# Substitutions in a minibinder against an Fe2OG dioxygenase domain

The surface covered by this binder was an exposed β-strand of the target, together with neighbouring strands, nearby loops and the N-terminus. The target was an Fe2OG dioxygenase domain-containing protein from rosids, and the binder was a 66-residue minibinder. All structures and outcomes here were predicted by computation, and none was measured in an experiment.

Target sequence: MMDLDQMVIRMVFESYGVEKYYDSHIVSTDYMLRFNKYKEYIEDNIGLPIHTDKTLTTIIHQNHINGLEVQISDGEWVTYDPPSHSSFLYFAGVAFQVWSNNRIHPCSHRVSLSAKEARHTLGLVTFHNGVIRIPNQFVDDQHPLKYKPFDHLVYLRQQMIYSRTHKAVYPIEAYCGL

Starting binder: MKIYEPEKDIDLDINGKLFILKKEDVKIYEDDNLLQIEYKNVSSSKLFLDVKIIEIEGDEIIIEKL

At the start, the binder's fifth strand and the loop before it paired with the target backbone from Leu33 to Lys39. The following binder loop reached target Met1, His61 and Phe88, and the sixth strand lay against target His120, Thr121 and Leu122. Each candidate was made from the incumbent, the best design so far, and compared with it.

## 1. Y39F+S45N

The first candidate was Y39F+S45N, which greatly worsened predicted binding. Binder Tyr39 had rested against target Leu33 and paired with its backbone, while binder Ser45 only grazed target Met2. The candidate could not be placed reliably on the target. Phenylalanine preserves both the ring and the backbone groups, so these contacts did not explain the loss.

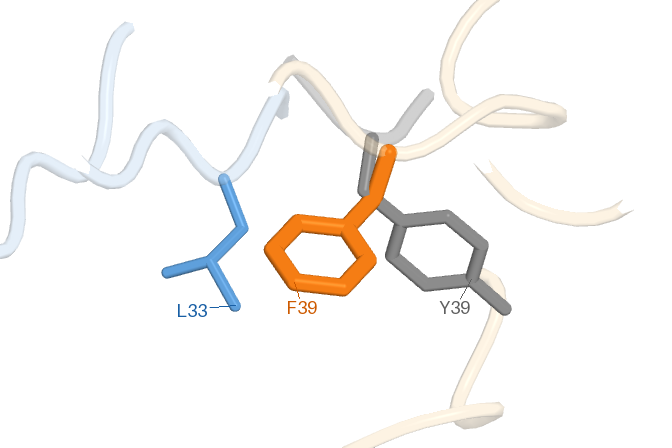
Y39F beside target Leu33, with the old side chain in gray, the new one in orange and the target in blue. Each close-up shows one of several predicted models, with close polar atoms joined by dashes; the text goes by what most predictions agree on, which may be fewer bonds.

## 2. V42M+E55L+I56T

The V42M+E55L+I56T variant was predicted to bind far worse. Binder Val42 had nestled against target Tyr31, Met32 and Leu33, and binder Ile56 against target Phe35, Asn36, Lys37 and His120. Binder Glu55 was peripheral. No dependable complex emerged, perhaps because methionine crowded the first site or threonine covered the second poorly.

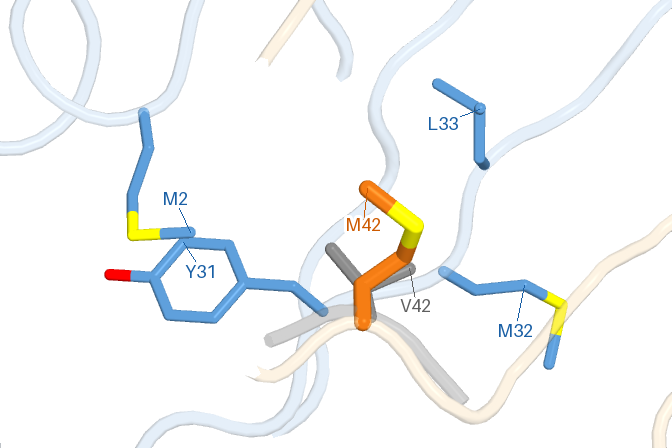
V42M with target Met2, Tyr31, Met32 and Leu33.

## 3. L35E+Q36N+E38L+K46S

L35E+Q36N+E38L+K46S was expected to leave the binder far less able to bind. On the pairing strand, binder Leu35 had made a backbone hydrogen bond with target Lys37, Gln36 a hydrogen bond with target Asn36, and Glu38 a salt bridge with target Arg34. Binder Lys46 made little contact. The binding mode became uncertain, possibly because leucine cannot form that bridge and asparagine has less reach than glutamine.

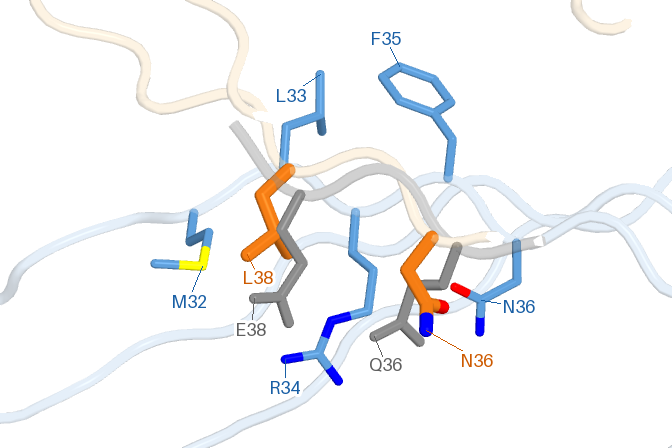
E38L and Q36N along the target strand from Met32 to Asn36.

## 4. L34N+Q36D

Computed binding strength for L34N+Q36D was far lower than for the incumbent. Binder Leu34 had lain against target Asn36 and Tyr38, and binder Gln36 against target Arg34 and Asn36. With no trustworthy structure for the candidate, lost nonpolar cover and aspartate's short reach were only plausible causes.

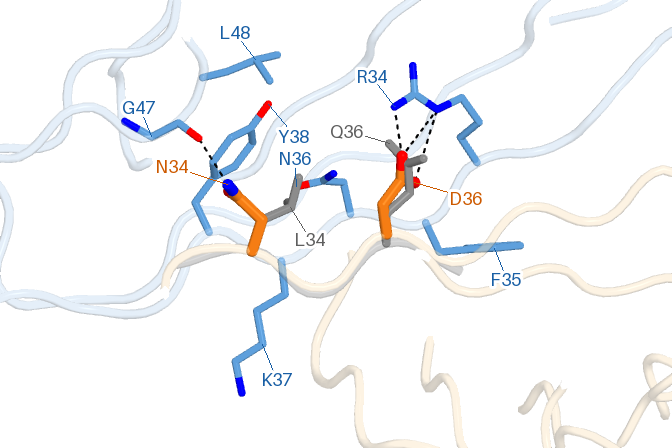
L34N and Q36D near target Arg34, Asn36 and Tyr38.

## 5. Q36E+K40T+I63V

Under Q36E+K40T+I63V, predicted binding was better, and this candidate became the incumbent. Binder Glu36 kept the hydrogen bond to target Asn36 and added a salt bridge to target Arg34. Binder Thr40 settled against target Met32, which lysine had only brushed, while binder Val63 made no lasting contact. Glutamate offers glutamine's length with a complementary charge, making it a likely contributor, although it was not tested alone.

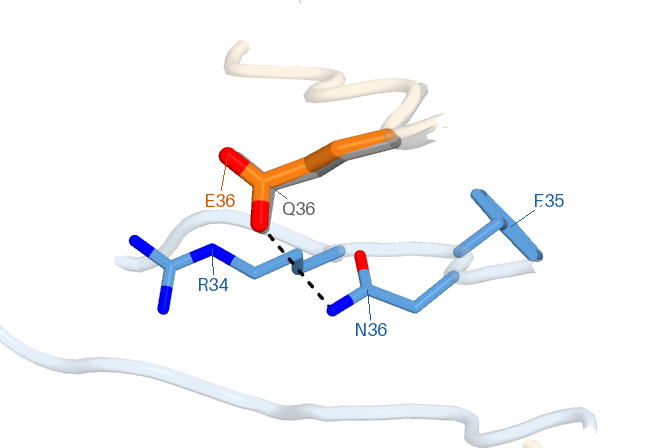
Q36E with target Arg34, Phe35 and Asn36.

## 6. L35T+F48D

Applied to the incumbent, L35T+F48D strongly favored modelled binding, and both substitutions were carried forward. Binder Thr35 kept the backbone bond to target Lys37. In the binder loop, Asp48 gave up phenylalanine's contact with target Met2, and elsewhere binder Glu30 lost its salt bridge to target Lys39. These contacts did not explain the gain. Threonine's preference for strands, or a more polar loop, may have helped.

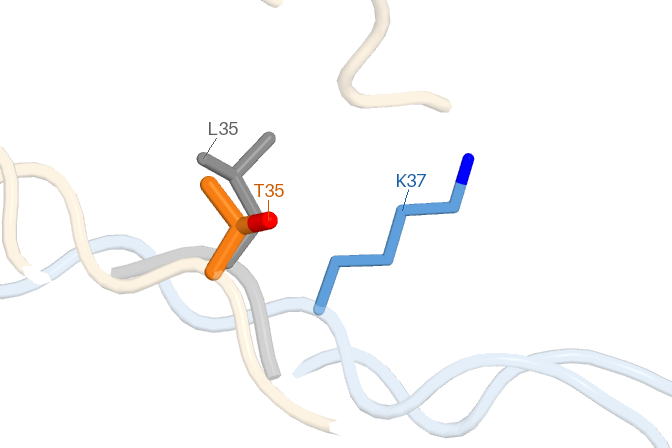
L35T beside target Lys37.

## 7. L21W+T35L+I37K

Next came L21W+T35L+I37K, which sharply worsened predicted binding. Binder Ile37 had both paired with and leaned on target Phe35, with binder Leu21 at the fringe of that site. T35L restored an earlier residue. No convincing placement was found, and a charged lysine or bulky tryptophan beside the target's aromatic ring may have been responsible.

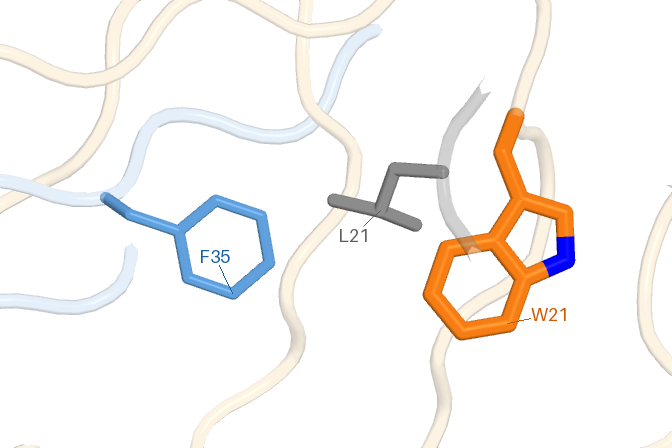
L21W near target Phe35, with the variant laid onto the earlier design's pose.

## 8. E38F+L49V+I53T+L66Y

The E38F+L49V+I53T+L66Y variant bound far worse in the prediction. It removed the charge that linked binder Glu38 to target Arg34. It also altered binder Leu49 (against target Met1 and Leu33), Ile53 (against target Phe35 and His120 to Leu122) and Leu66 (against target His61 and Phe88). The complex was too uncertain to separate these effects, though the missing salt bridge echoed candidate 3.

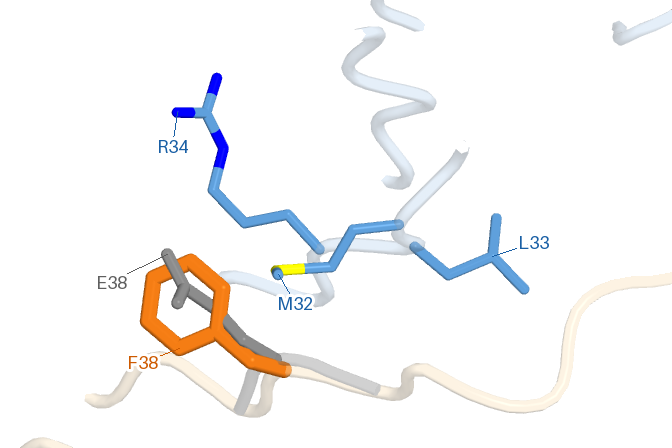
E38F with target Met32, Leu33 and Arg34.

## 9. E36M+Y39M+L49I

E36M+Y39M+L49I was predicted to leave the binder much less able to bind. Methionine could not reproduce the salt bridge from binder Glu36 to target Arg34, and binder Tyr39 and Leu49 had both touched target Leu33. Disturbing the charged and nonpolar sites together may explain why no clear binding mode remained.

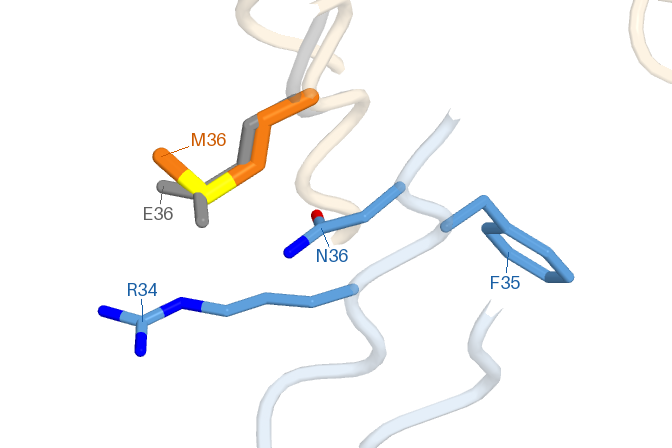
E36M beside target Arg34, Phe35 and Asn36.

## 10. D31T+D32E+K46L+I53D

Predicted binding strength for D31T+D32E+K46L+I53D was higher than for the incumbent, which it replaced. Binder Leu46 gained nonpolar contact with target Leu33, where lysine had made none. Binder Thr31 stayed clear of the target, and binder Glu32 kept a backbone hydrogen bond to target Lys39 despite lying near the like-charged target Asp44. Binder Asp53 left isoleucine's site and only skimmed target His61 and Asn63. In this complex, binder Ile54 covered target His120 to Leu122.

The loop contacts also changed. Binder Leu47 paired with the backbone of target Met2, and binder Asp48 hydrogen-bonded to the backbone of target Met2 and Asp3, while binder Val42, Leu49 and Asp50 lost contacts. The gain may have reflected this rearrangement as a whole.

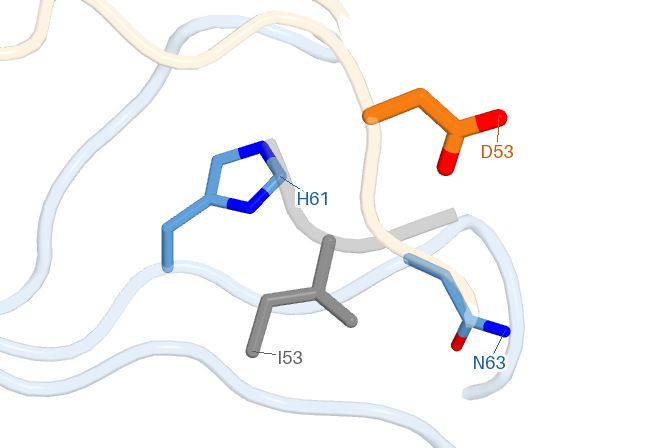
I53D near target His61 and Asn63, with the old binder laid onto the new pose.

## 11. N33P+I37P+L47D+E57R

Under N33P+I37P+L47D+E57R, computed binding was far worse. Binder Asn33 and Ile37 had paired with the backbone of target Lys39 and Phe35, and proline lacks the amide hydrogen used in such pairing. L47D removed a nonpolar partner of target Met2 and Tyr31, while E57R reversed the charge facing target Lys37. Any of these could have prevented a well-defined complex from emerging.

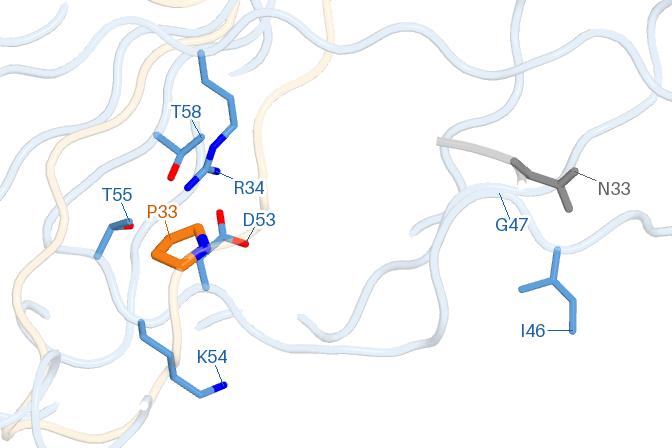
N33P with target residues including Arg34, Ile46 and Gly47, the variant laid onto the earlier design's pose.

## 12. V51P+I54S

Applied to the incumbent, V51P+I54S strongly disfavored predicted binding. Binder Val51 had touched target His61, Phe88 and Leu122, of which proline retained only Phe88. Binder Ser54 lost isoleucine's hold on target His120 to Leu122. The binder shifted and its loop lost the hydrogen bonds to target Met2, suggesting that this nonpolar patch helped position the loop.

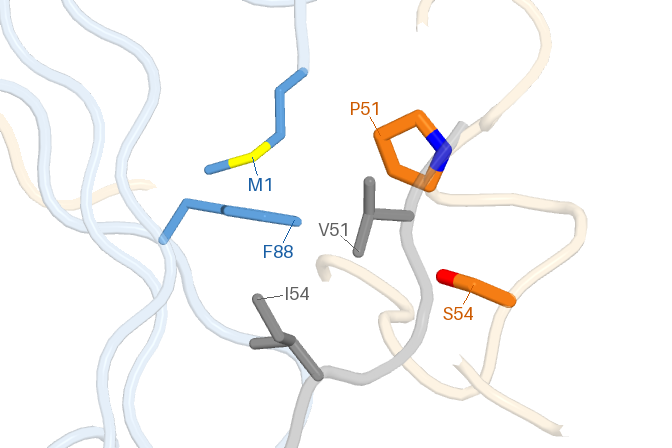
V51P and I54S with target Met1 and Phe88, the old binder laid onto the new pose.

## 13. V51P+K52Y

This candidate carried V51P+K52Y, which greatly weakened modelled binding. Binder Pro51 reached target His61 and Phe88 but not Leu122, and binder Tyr52 merely grazed target His61. Binder Leu47, Leu49 and Leu66 gained packing, yet binder Asp48 lost its hydrogen bonds to target Met2 and Asp3. The added contacts apparently did not compensate.

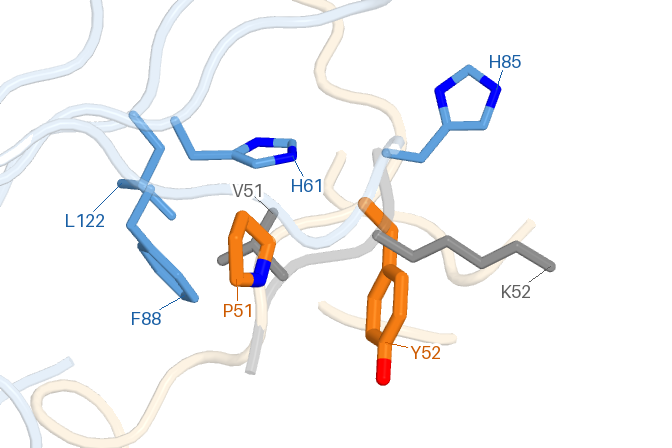
V51P and K52Y among target His61, His85, Phe88 and Leu122.

## 14. L49I+K52Y

The L49I+K52Y variant was computed to bind far worse. Binder position 49 remained marginal, while binder Tyr52 lay against target His85 and Ser86, making more contact than lysine had. Once again binder Asp48 came away from the backbone of target Met2 and Asp3, which may have outweighed the new aromatic packing.

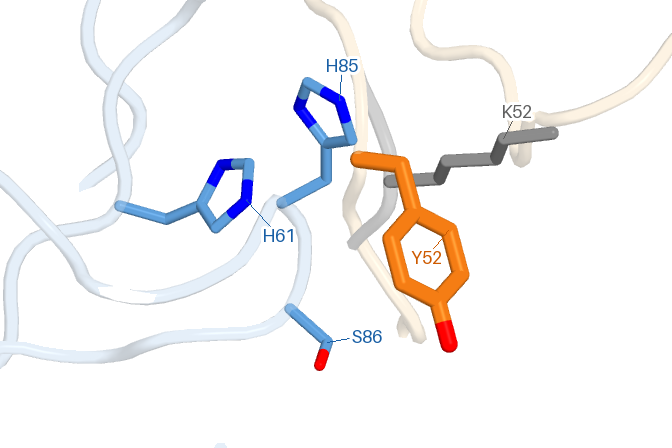
K52Y with target His61, His85 and Ser86.

## 15. I37W+E38D+V42W+I61L

I37W+E38D+V42W+I61L was expected to make the binder far less capable of binding. Binder Ile37 and Ile61 had contacted target Phe35, and binder Val42 had fitted against target Met32 and Leu33. The candidate's position on the target was unresolved. The tryptophans were probably too large for these sites, and binder Asp38 may have reached target Arg34 less easily than glutamate.

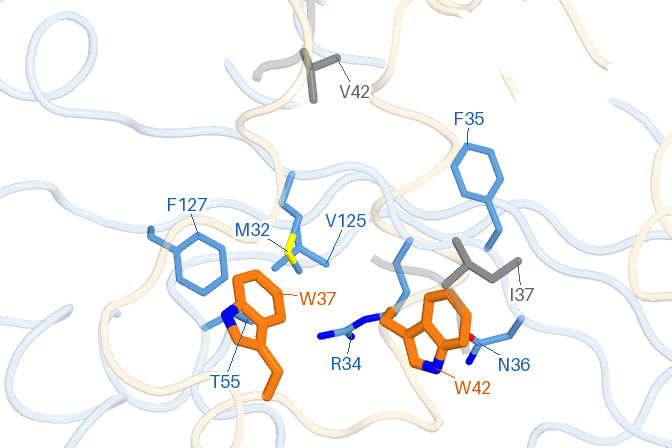
V42W and I37W with target residues including Met32, Arg34 and Phe35, the variant laid onto the earlier design's pose.

## 16. L49I+D50E+E57V+I61M

Modelled binding strength for L49I+D50E+E57V+I61M fell far below the incumbent's. None of the new residues held a consistent contact. Binder positions 49 and 50 had contributed little, but E57V removed the salt bridge to target Lys37 and I61M lost the packing against target Phe35. These losses, along with the loop's broken hydrogen bonds to target Met2, plausibly accounted for the drop.

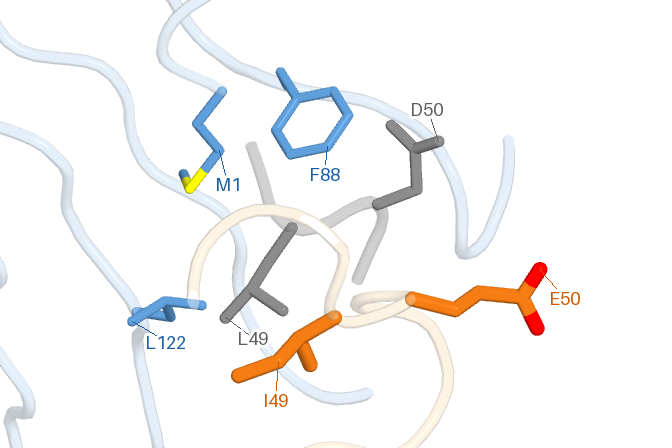
L49I and D50E near target Met1, Phe88 and Leu122.

## 17. L21I+E36M+D48P+V63I

Under L21I+E36M+D48P+V63I, predicted binding was much worse. Binder Met36 still lay against target Arg34 and Asn36, but without the salt bridge or hydrogen bond. Binder Pro48 let go of target Met2 and Asp3, binder Ile21 lost target Phe35, and binder Ile63 stayed off the surface. The result suggested that the polar contacts mattered, without isolating any of them.

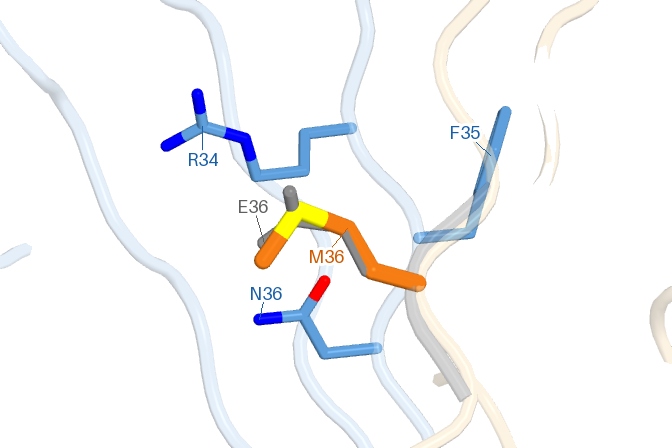
E36M with target Arg34, Phe35 and Asn36.

## 18. K52Y+I54S

Applied to the incumbent, K52Y+I54S heavily disfavored computed binding. Binder Tyr52 made a backbone hydrogen bond to target His61, and binder Ser54 bonded to the backbone of target Thr121. However, isoleucine's packing there disappeared, as did that of binder Ile37 on target Phe35 and the bonds from binder Asp48 to the target's N-terminus. The new hydrogen bonds seemed a poor exchange.

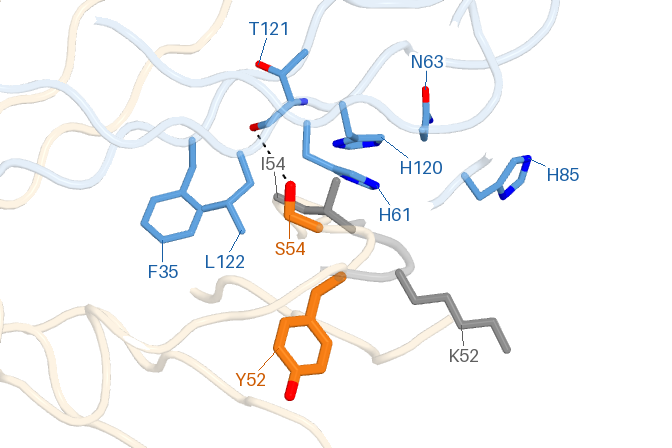
I54S and K52Y with target His61, His85, His120, Thr121 and Leu122.

## What the target wanted from a binder

The best design was candidate 10, which carried D31T+D32E+L35T+Q36E+K40T+K46L+F48D+I53D+I63V and was predicted to bind far better than the start.

Final binder: MKIYEPEKDIDLDINGKLFILKKEDVKIYETENLTEIEYTNVSSSLLDLDVKDIEIEGDEIIVEKL

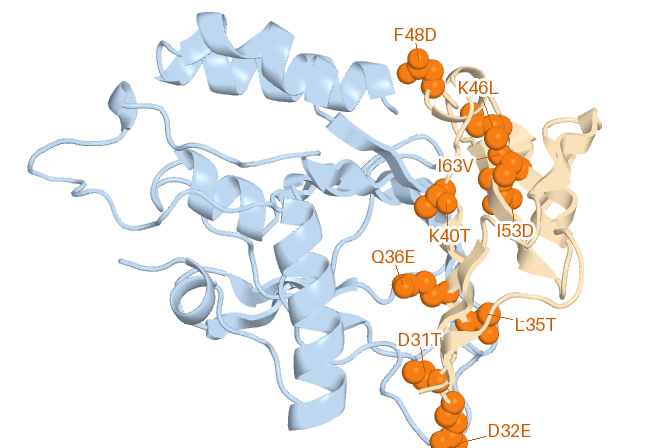
The final complex, with the target in pale blue, the binder in pale orange and side chains that differ from the start as orange spheres.

The predictions favored backbone pairing from binder positions 33, 35, 37 and 39, with threonine at 35 and tyrosine at 39. They favored glutamates at binder 36 and 38 for target Arg34, and at 57 for target Lys37. Aliphatic side chains suited the remaining sites: binder Leu21, Ile37, Ile56 and Ile61 around target Phe35, binder Val42 and Leu46 on target Leu33, and binder Val51 and Ile54 on target Leu122. Binder Leu47 and Asp48 held the target's N-terminus, a contact repeatedly weakened by substitutions elsewhere.

Because substitutions always came in groups, these preferences remained inferences. The predictions disfavored candidates with proline in the pairing segment or at binder 48 or 51, tryptophan or lysine beside target Phe35, tyrosine at binder 52, serine at binder 54, or loss of the glutamates facing target Arg34 and Lys37.